Mutating a minibinder against a plant OTU ubiquitin thioesterase

The target is ubiquitin thioesterase OTU from Mesangiospermae.

Target sequence: MSKPEKSRLTVEEEEEDDPSRLPVIRVAGDGRCLFRAVVYGACLRSGDPSPTLSKQKQLADDLRNKVVDEFIKRRAKTEWFLEGDFGTYTKQMRKSHTWGGEPELLMCSHVLRMPIRVVMQEGKKNGGMKVIADYGQEYGNECPIQVLYHDYGHYDVLKTSPISNPSHS

Starting binder sequence: MLTEEEIRRVVERMMRKHRGNRELIEEMVAIKQLPFWREEALRNLRKKVERKPSPELKLILKIHKEAKEIVERLEEERRERERRQ

Predicted complex (target, then binder):
Amino acid sequence: MSKPEKSRLTVEEEEEDDPSRLPVIRVAGDGRCLFRAVVYGACLRSGDPSPTLSKQKQLADDLRNKVVDEFIKRRAKTEWFLEGDFGTYTKQMRKSHTWGGEPELLMCSHVLRMPIRVVMQEGKKNGGMKVIADYGQEYGNECPIQVLYHDYGHYDVLKTSPISNPSHS
Amino acid sequence: MLTEEEIRRVVERMMRKHRGNRELIEEMVAIKQLPFWREEALRNLRKKVERKPSPELKLILKIHKEAKEIVERLEEERRERERRQ
């Protein structure tokens, strides 16, 4: 028993993107997972078709390189928090199987000019889901890309609704 | 998480001690609410200062620690007010 799409707008859309209510979309654990999750989330946010595995790989590798370019552009503000030598770090991060983390999510927000929310599942039945970071709020607070961080360093994406006013005029 | 007003008050407090460093202070205070920046970034910074000290890194470390201390104090005070209610 389903209602017309117009009547759904009044009931379901007032709920914020509560991470415990969003389905999890799994991405491949091939070292690109942070970037796969972000590009998938960007597609969800824009209302674009869900990317195939091959498209995810292409978009993730492209995003990774733009993120490294962004680190270099912002070196004066980024070098202090990166592990080890900046040149070594950025060179390593360009490799397609290098795991990303919080610094890369921050840069993703700048590259995409979109808000990104990091959610962590706190283990078993007592943990639940918890927001642990928000990046890119200067680009707006509506419908952030939501990535799910697992303890092992893997990222998946939460199935968010598209941004509510996607006018392209 | 700290409110916009709490962040502003911390920035103004630190500006009295670190004139000319407003942008750095604002950045440090804004991100101190996040787990990575409070813990892992501090670890990385301490290692960089230990390996090759510089005036710039020492200043960043000093501001980092002060921002962390003030943010933690505000969080503790909020918890105490909630307990007394």

All structures and outcomes here are computed, with changes in binding judged by a score for the modelled interface and never measured in the lab.

Q: Trial 1 makes F36→N and N44→I in the starting binder. What happens?

A: The pair is predicted to destabilize the complex greatly. Both sit in the binder's third helix, where F36 rests against target E102, while N44 hydrogen-bonds to the backbone of target F81 and touches L82 and E83. The variant cannot be placed reliably. Isoleucine cannot make that side-chain hydrogen bond and asparagine offers less packing surface than phenylalanine, so either could be responsible. The starting binder remains the current lead.

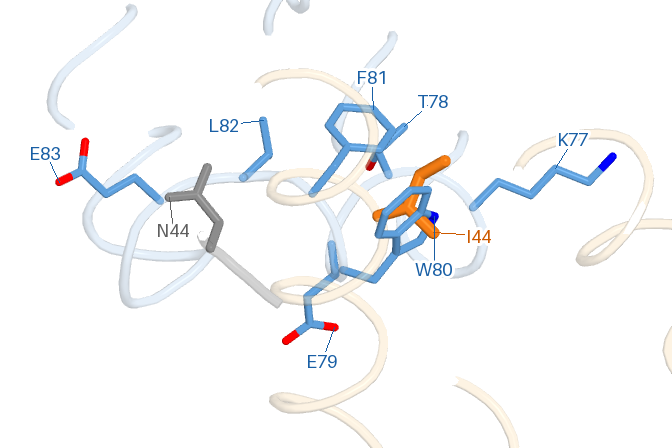
N44→I, laid onto the earlier pose near target F81, L82 and E83, with the old side chain gray, the new one orange and target residues blue. The close-ups each come from a single predicted structure, whose polar contacts are dashed; some don't hold up in repeat predictions, and the text doesn't count them.

Q: Trial 2 tries L34→S, in the loop before the binder's third helix. How does it fare?

A: This variant is expected to be a stronger binder. Leucine lies against target A133 and Y135. Serine instead hydrogen-bonds to target E102 and sits against I132, forming a backbone-to-backbone hydrogen bond with it. Binder W37 gains contact with target W80, while binder I31 and A41 lose their packing there. A small hydroxyl side chain probably suits the nearby carboxylate and lets the loop approach the target strand. L34→S enters the current lead.

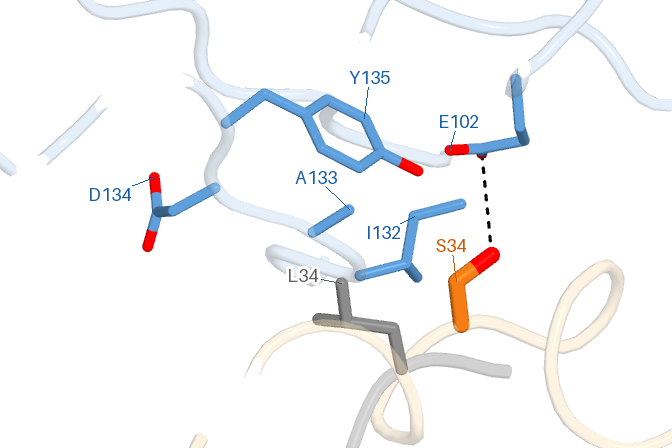
L34→S beside target E102, I132, A133 and Y135.

Q: What does M1→G do in trial 3?

A: By the score, it is far inferior. Methionine at the binder's flexible N-terminus touches V131 on a target strand, and with glycine no dependable pose emerges. Removing a hydrophobic contact may matter, though one terminal contact hardly explains so large an effect. The mutation is dropped.

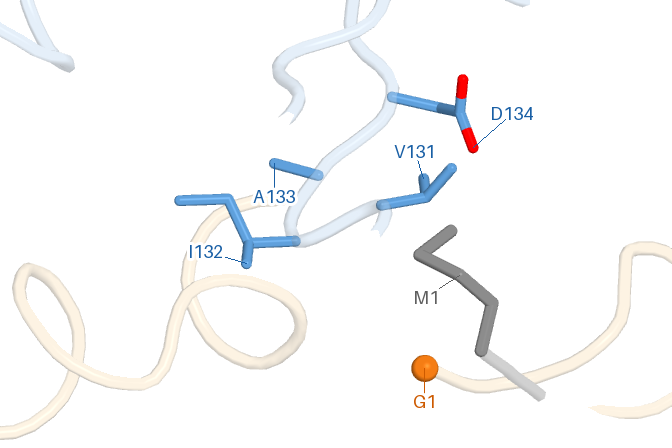
M1→G near target V131 and I132.

Q: Trial 4 combines W37→F and L45→K in the binder's third helix. What is the result?

A: A much weaker binder is expected. Binder W37 packs against target W80 and F81 and hydrogen-bonds to Y135, and binder L45 also meets target W80. The variant's position on the target is uncertain. Phenylalanine lacks tryptophan's ring NH, and lysine brings charge to a hydrophobic contact; either may hurt. Neither is kept.

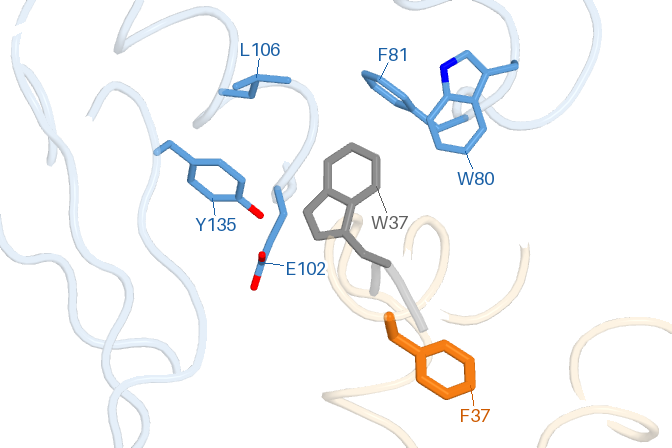
W37→F among target W80, F81 and Y135.

Q: How do E23→R and E40→D affect the binder in trial 5?

A: Together they are predicted to destabilize the complex severely. E23, in the binder's second helix, forms a salt bridge with target K77, while E40, in the third, lies near the similarly negative target E83. No convincing pose remains. Arginine would turn attraction to K77 into repulsion, and aspartate keeps the negative charge at 40. The charge reversal is a plausible cause but is not tested alone. The current lead stands.

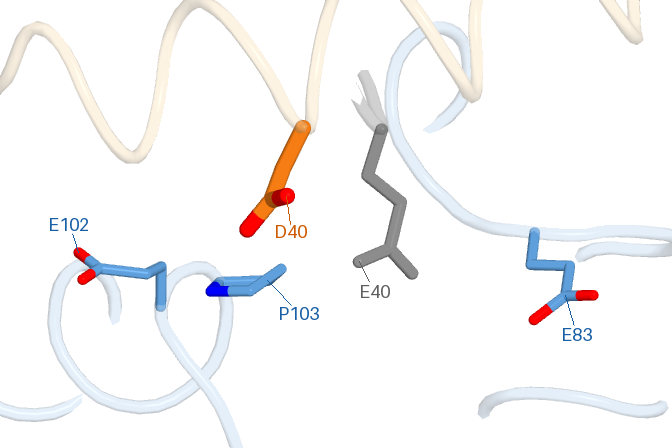
E40→D, laid onto the earlier pose near target E83, E102 and P103.

Q: Trial 6 pairs E40→P with H64→Q. How does that compare with the current lead?

A: It is inferior by the score. Proline removes the like-charge pairing with target E83 and makes no lasting contact. In the binder's fourth helix, glutamine touches target W80, as histidine does. Proline may strain the third helix, or glutamine may pack less well than a ring, outweighing any relief of repulsion. Both are discarded.

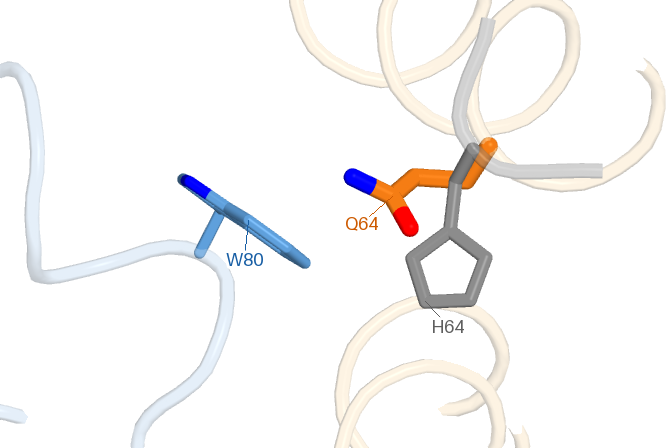
H64→Q beside target W80.

Q: What follows from A41→R in trial 7?

A: The variant is expected to be a far weaker binder. Alanine, in the binder's third helix, only grazes target W80 and F81, and the arginine variant finds no reliable placement. There is probably too little room for a long, charged side chain beside those rings. A41 stays.

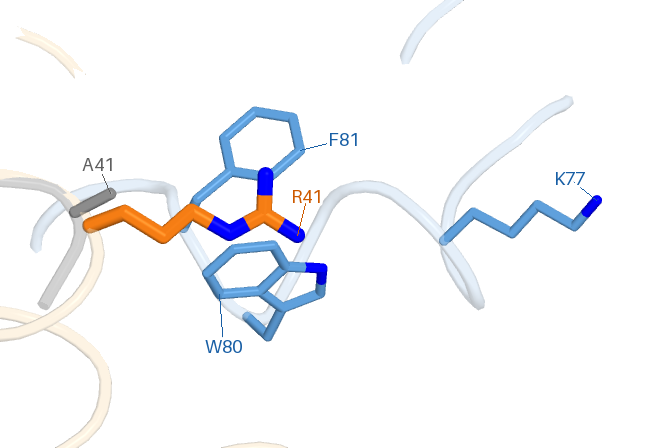
A41→R, laid onto the earlier pose near target K77, W80 and F81.

Q: Trial 8 introduces M14→K and H64→F. What comes of it?

A: These mutations are predicted to stabilize the complex greatly. Position 14, in the binder's first helix, has no persistent target contact before or after. F64 keeps histidine's contact with target W80, using a more hydrophobic ring. The pose shifts: binder L24 now meets target W80, and binder E23 and E27 lie against target K77. Meanwhile, binder F36 leaves target E102 and P103, and binder W37 leaves target W80. Better packing around W80 is a reasonable inference, but neither mutation is isolated. Both join the current lead.

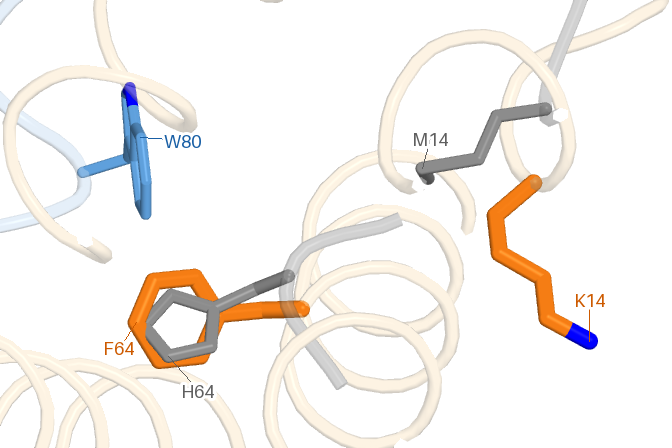
H64→F and M14→K, with target W80.

Q: What is the effect of S34→P with I60→L in trial 9?

A: The variant is far inferior by the score. Binder S34 hydrogen-bonds to target E102, and I60, in the binder's fourth helix, rests on target W80. The new complex cannot be modelled with confidence. Proline has no hydroxyl and restricts the loop, while leucine reshapes the surface offered to W80, so either could contribute. The current lead is unchanged.

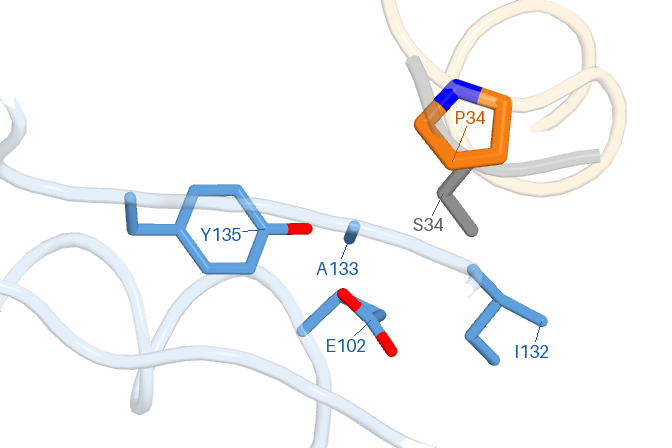
S34→P near target E102, I132, A133 and Y135.

Q: Trial 10 tests E27→F in the binder's second helix. How does it do?

A: Phenylalanine here is predicted to destabilize the complex sharply. Glutamate lies against target K77, and its replacement leaves the pose unresolved. A flexible, negative side chain likely suits that lysine better than a bulky, neutral ring. E27 is retained.

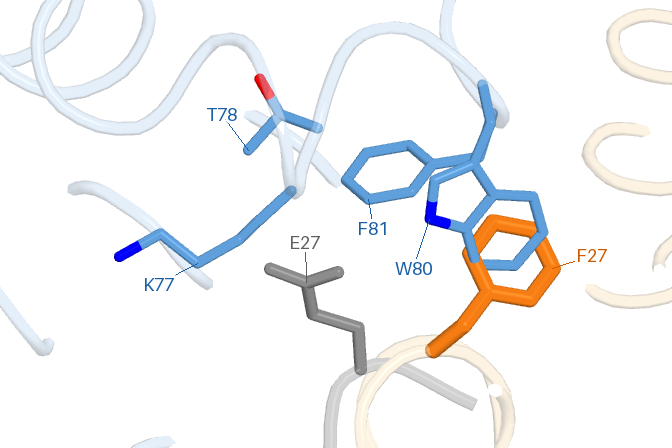
E27→F, laid onto the earlier pose near target K77, W80 and F81.

Q: What do R22→P and F36→I bring in trial 11?

A: A stronger binder is expected. Position 22, in the binder's second helix, holds no steady contact as either residue. Binder F36 lies against target M120 and I132, whereas I36 meets target Y149 and neighboring binder P35 takes up I132. Binder E23 loses contact with target K77, and binder E40 is no longer close to target E83. The smaller isoleucine may fit these strands better, or proline may help by stiffening the binder. Both pass into the current lead.

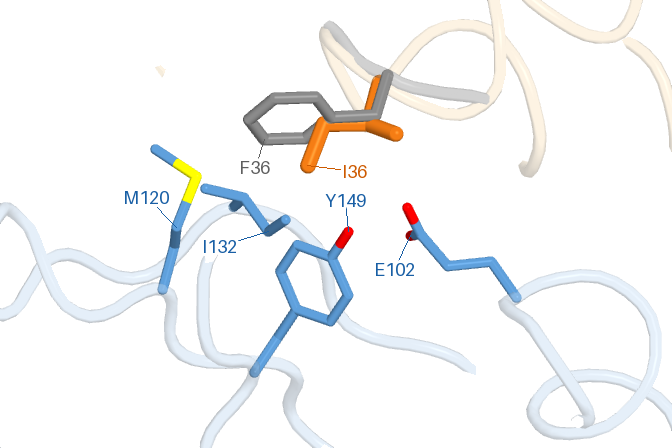
F36→I among target M120, I132 and Y149.

Q: Trial 12 makes W37→N and N44→V in the binder's third helix. What happens?

A: The score rates this variant far inferior. Binder W37 now spans target F81, E102, P103, L106 and Y135, and binder N44 still hydrogen-bonds to the backbone of target F81. The variant has no trustworthy pose. Asparagine probably cannot fill tryptophan's space, and valine cannot supply the hydrogen bond, but their effects are not separated. Neither is adopted.

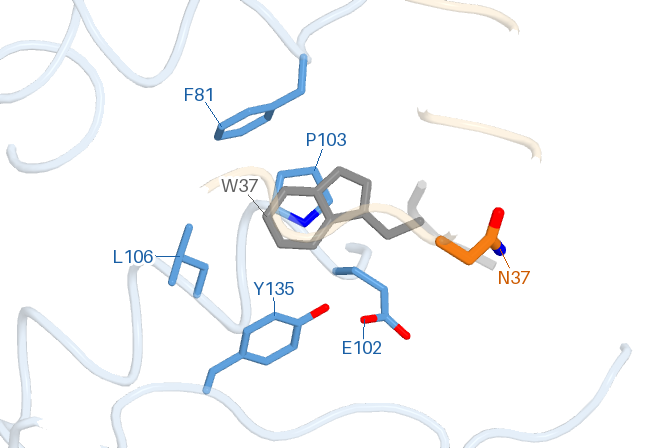
W37→N among target F81, E102, P103, L106 and Y135.

Q: How does the binder fare with S34→F and Q85→Y in trial 13?

A: It is expected to be a much weaker binder. Serine's hydrogen bond to target E102 disappears, and phenylalanine gains no lasting contact in return. Position 85, the binder's C-terminus, has no consistent target contact either way. That points toward position 34, without proving it. The current lead stays.

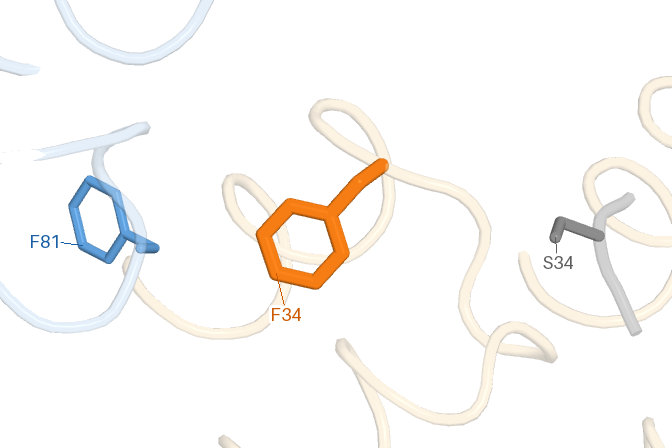
S34→F near target F81, with the old binder laid onto the new pose.

Q: Trial 14 joins S34→Q with K48→I. What is the outcome?

A: The prediction is a strongly destabilized complex. Binder S34 bonds to target E102, while K48, in the binder's third helix, lies against target W80 and hydrogen-bonds to the backbone of E79, L82 and G84. No secure pose is found for the variant. Isoleucine has no amino group for those backbone oxygens, and glutamine, though polar, may be too long for the loop site. Both are set aside.

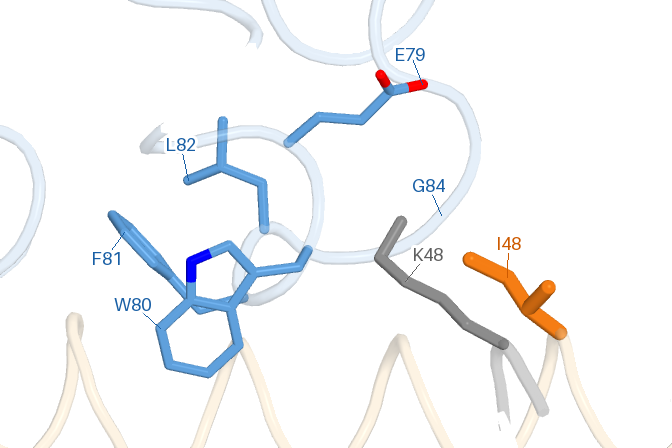
K48→I, laid onto the earlier pose near target E79, W80, L82 and G84.

Q: What does I36→W do in trial 15?

A: It is inferior to the current lead by the score. Binder I36 touches target Y149, whereas tryptophan touches M120. Binder P35 loses target I132, and binder E4 gains target Q137. As with phenylalanine earlier, a large ring toward M120 may keep the adjacent loop from settling on I132. I36 is kept.

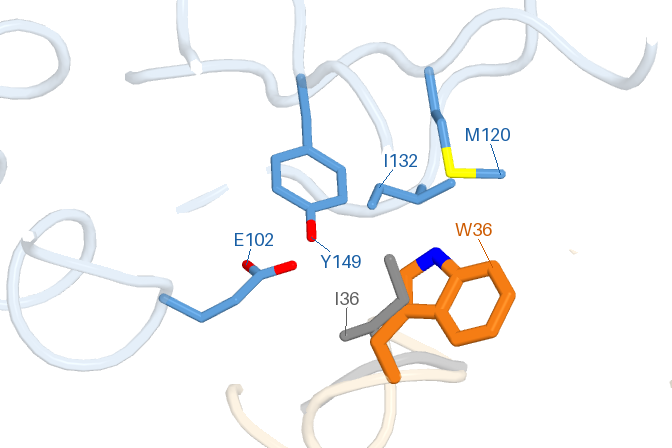
I36→W among target M120, I132 and Y149.

The best design overall comes from trial 11 and carries M14→K, R22→P, L34→S, F36→I and H64→F. It is expected to be a far stronger binder than the start, and its modelled interface is confident.

Final binder sequence: MLTEEEIRRVVERKMRKHRGNPELIEEMVAIKQSPIWREEALRNLRKKVERKPSPELKLILKIFKEAKEIVERLEEERRERERRQ

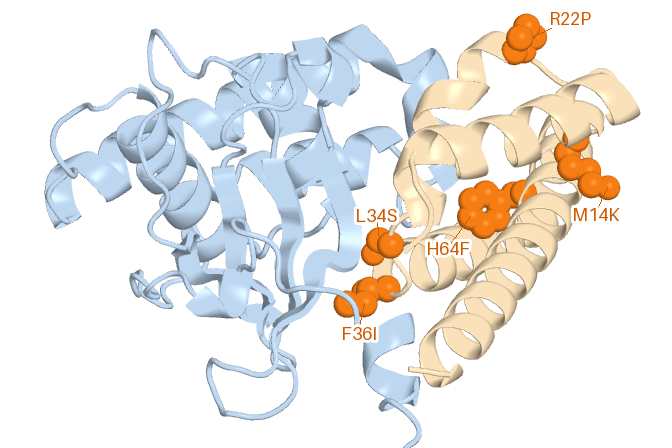
The whole final complex, with the target pale blue, the binder pale orange and side chains that differ from the start as orange spheres.

The predictions favor a hydrophobic cradle for target W80, built from binder L24, M28, I31, L45, I60 and F64, with binder W37 covering target F81, P103, L106 and Y135. Around this core they favor specific polar partners: binder N44 and K48 for the target backbone from E79 to G84, a small hydroxyl at binder 34 for target E102, and glutamate at binder 27 beside target K77. Along the target's strands, binder M1, P35 and a medium-sized I36 supply nonpolar contacts.

Single mutations argue against glycine at binder position 1, a bulky ring at 27 or 36, and a long, charged side chain at 41. Paired mutations suggest, less directly, avoiding a smaller residue at 37, lost hydrogen-bond donors at 34, 44 or 48, positive charge at 23 or 45, and proline at 40.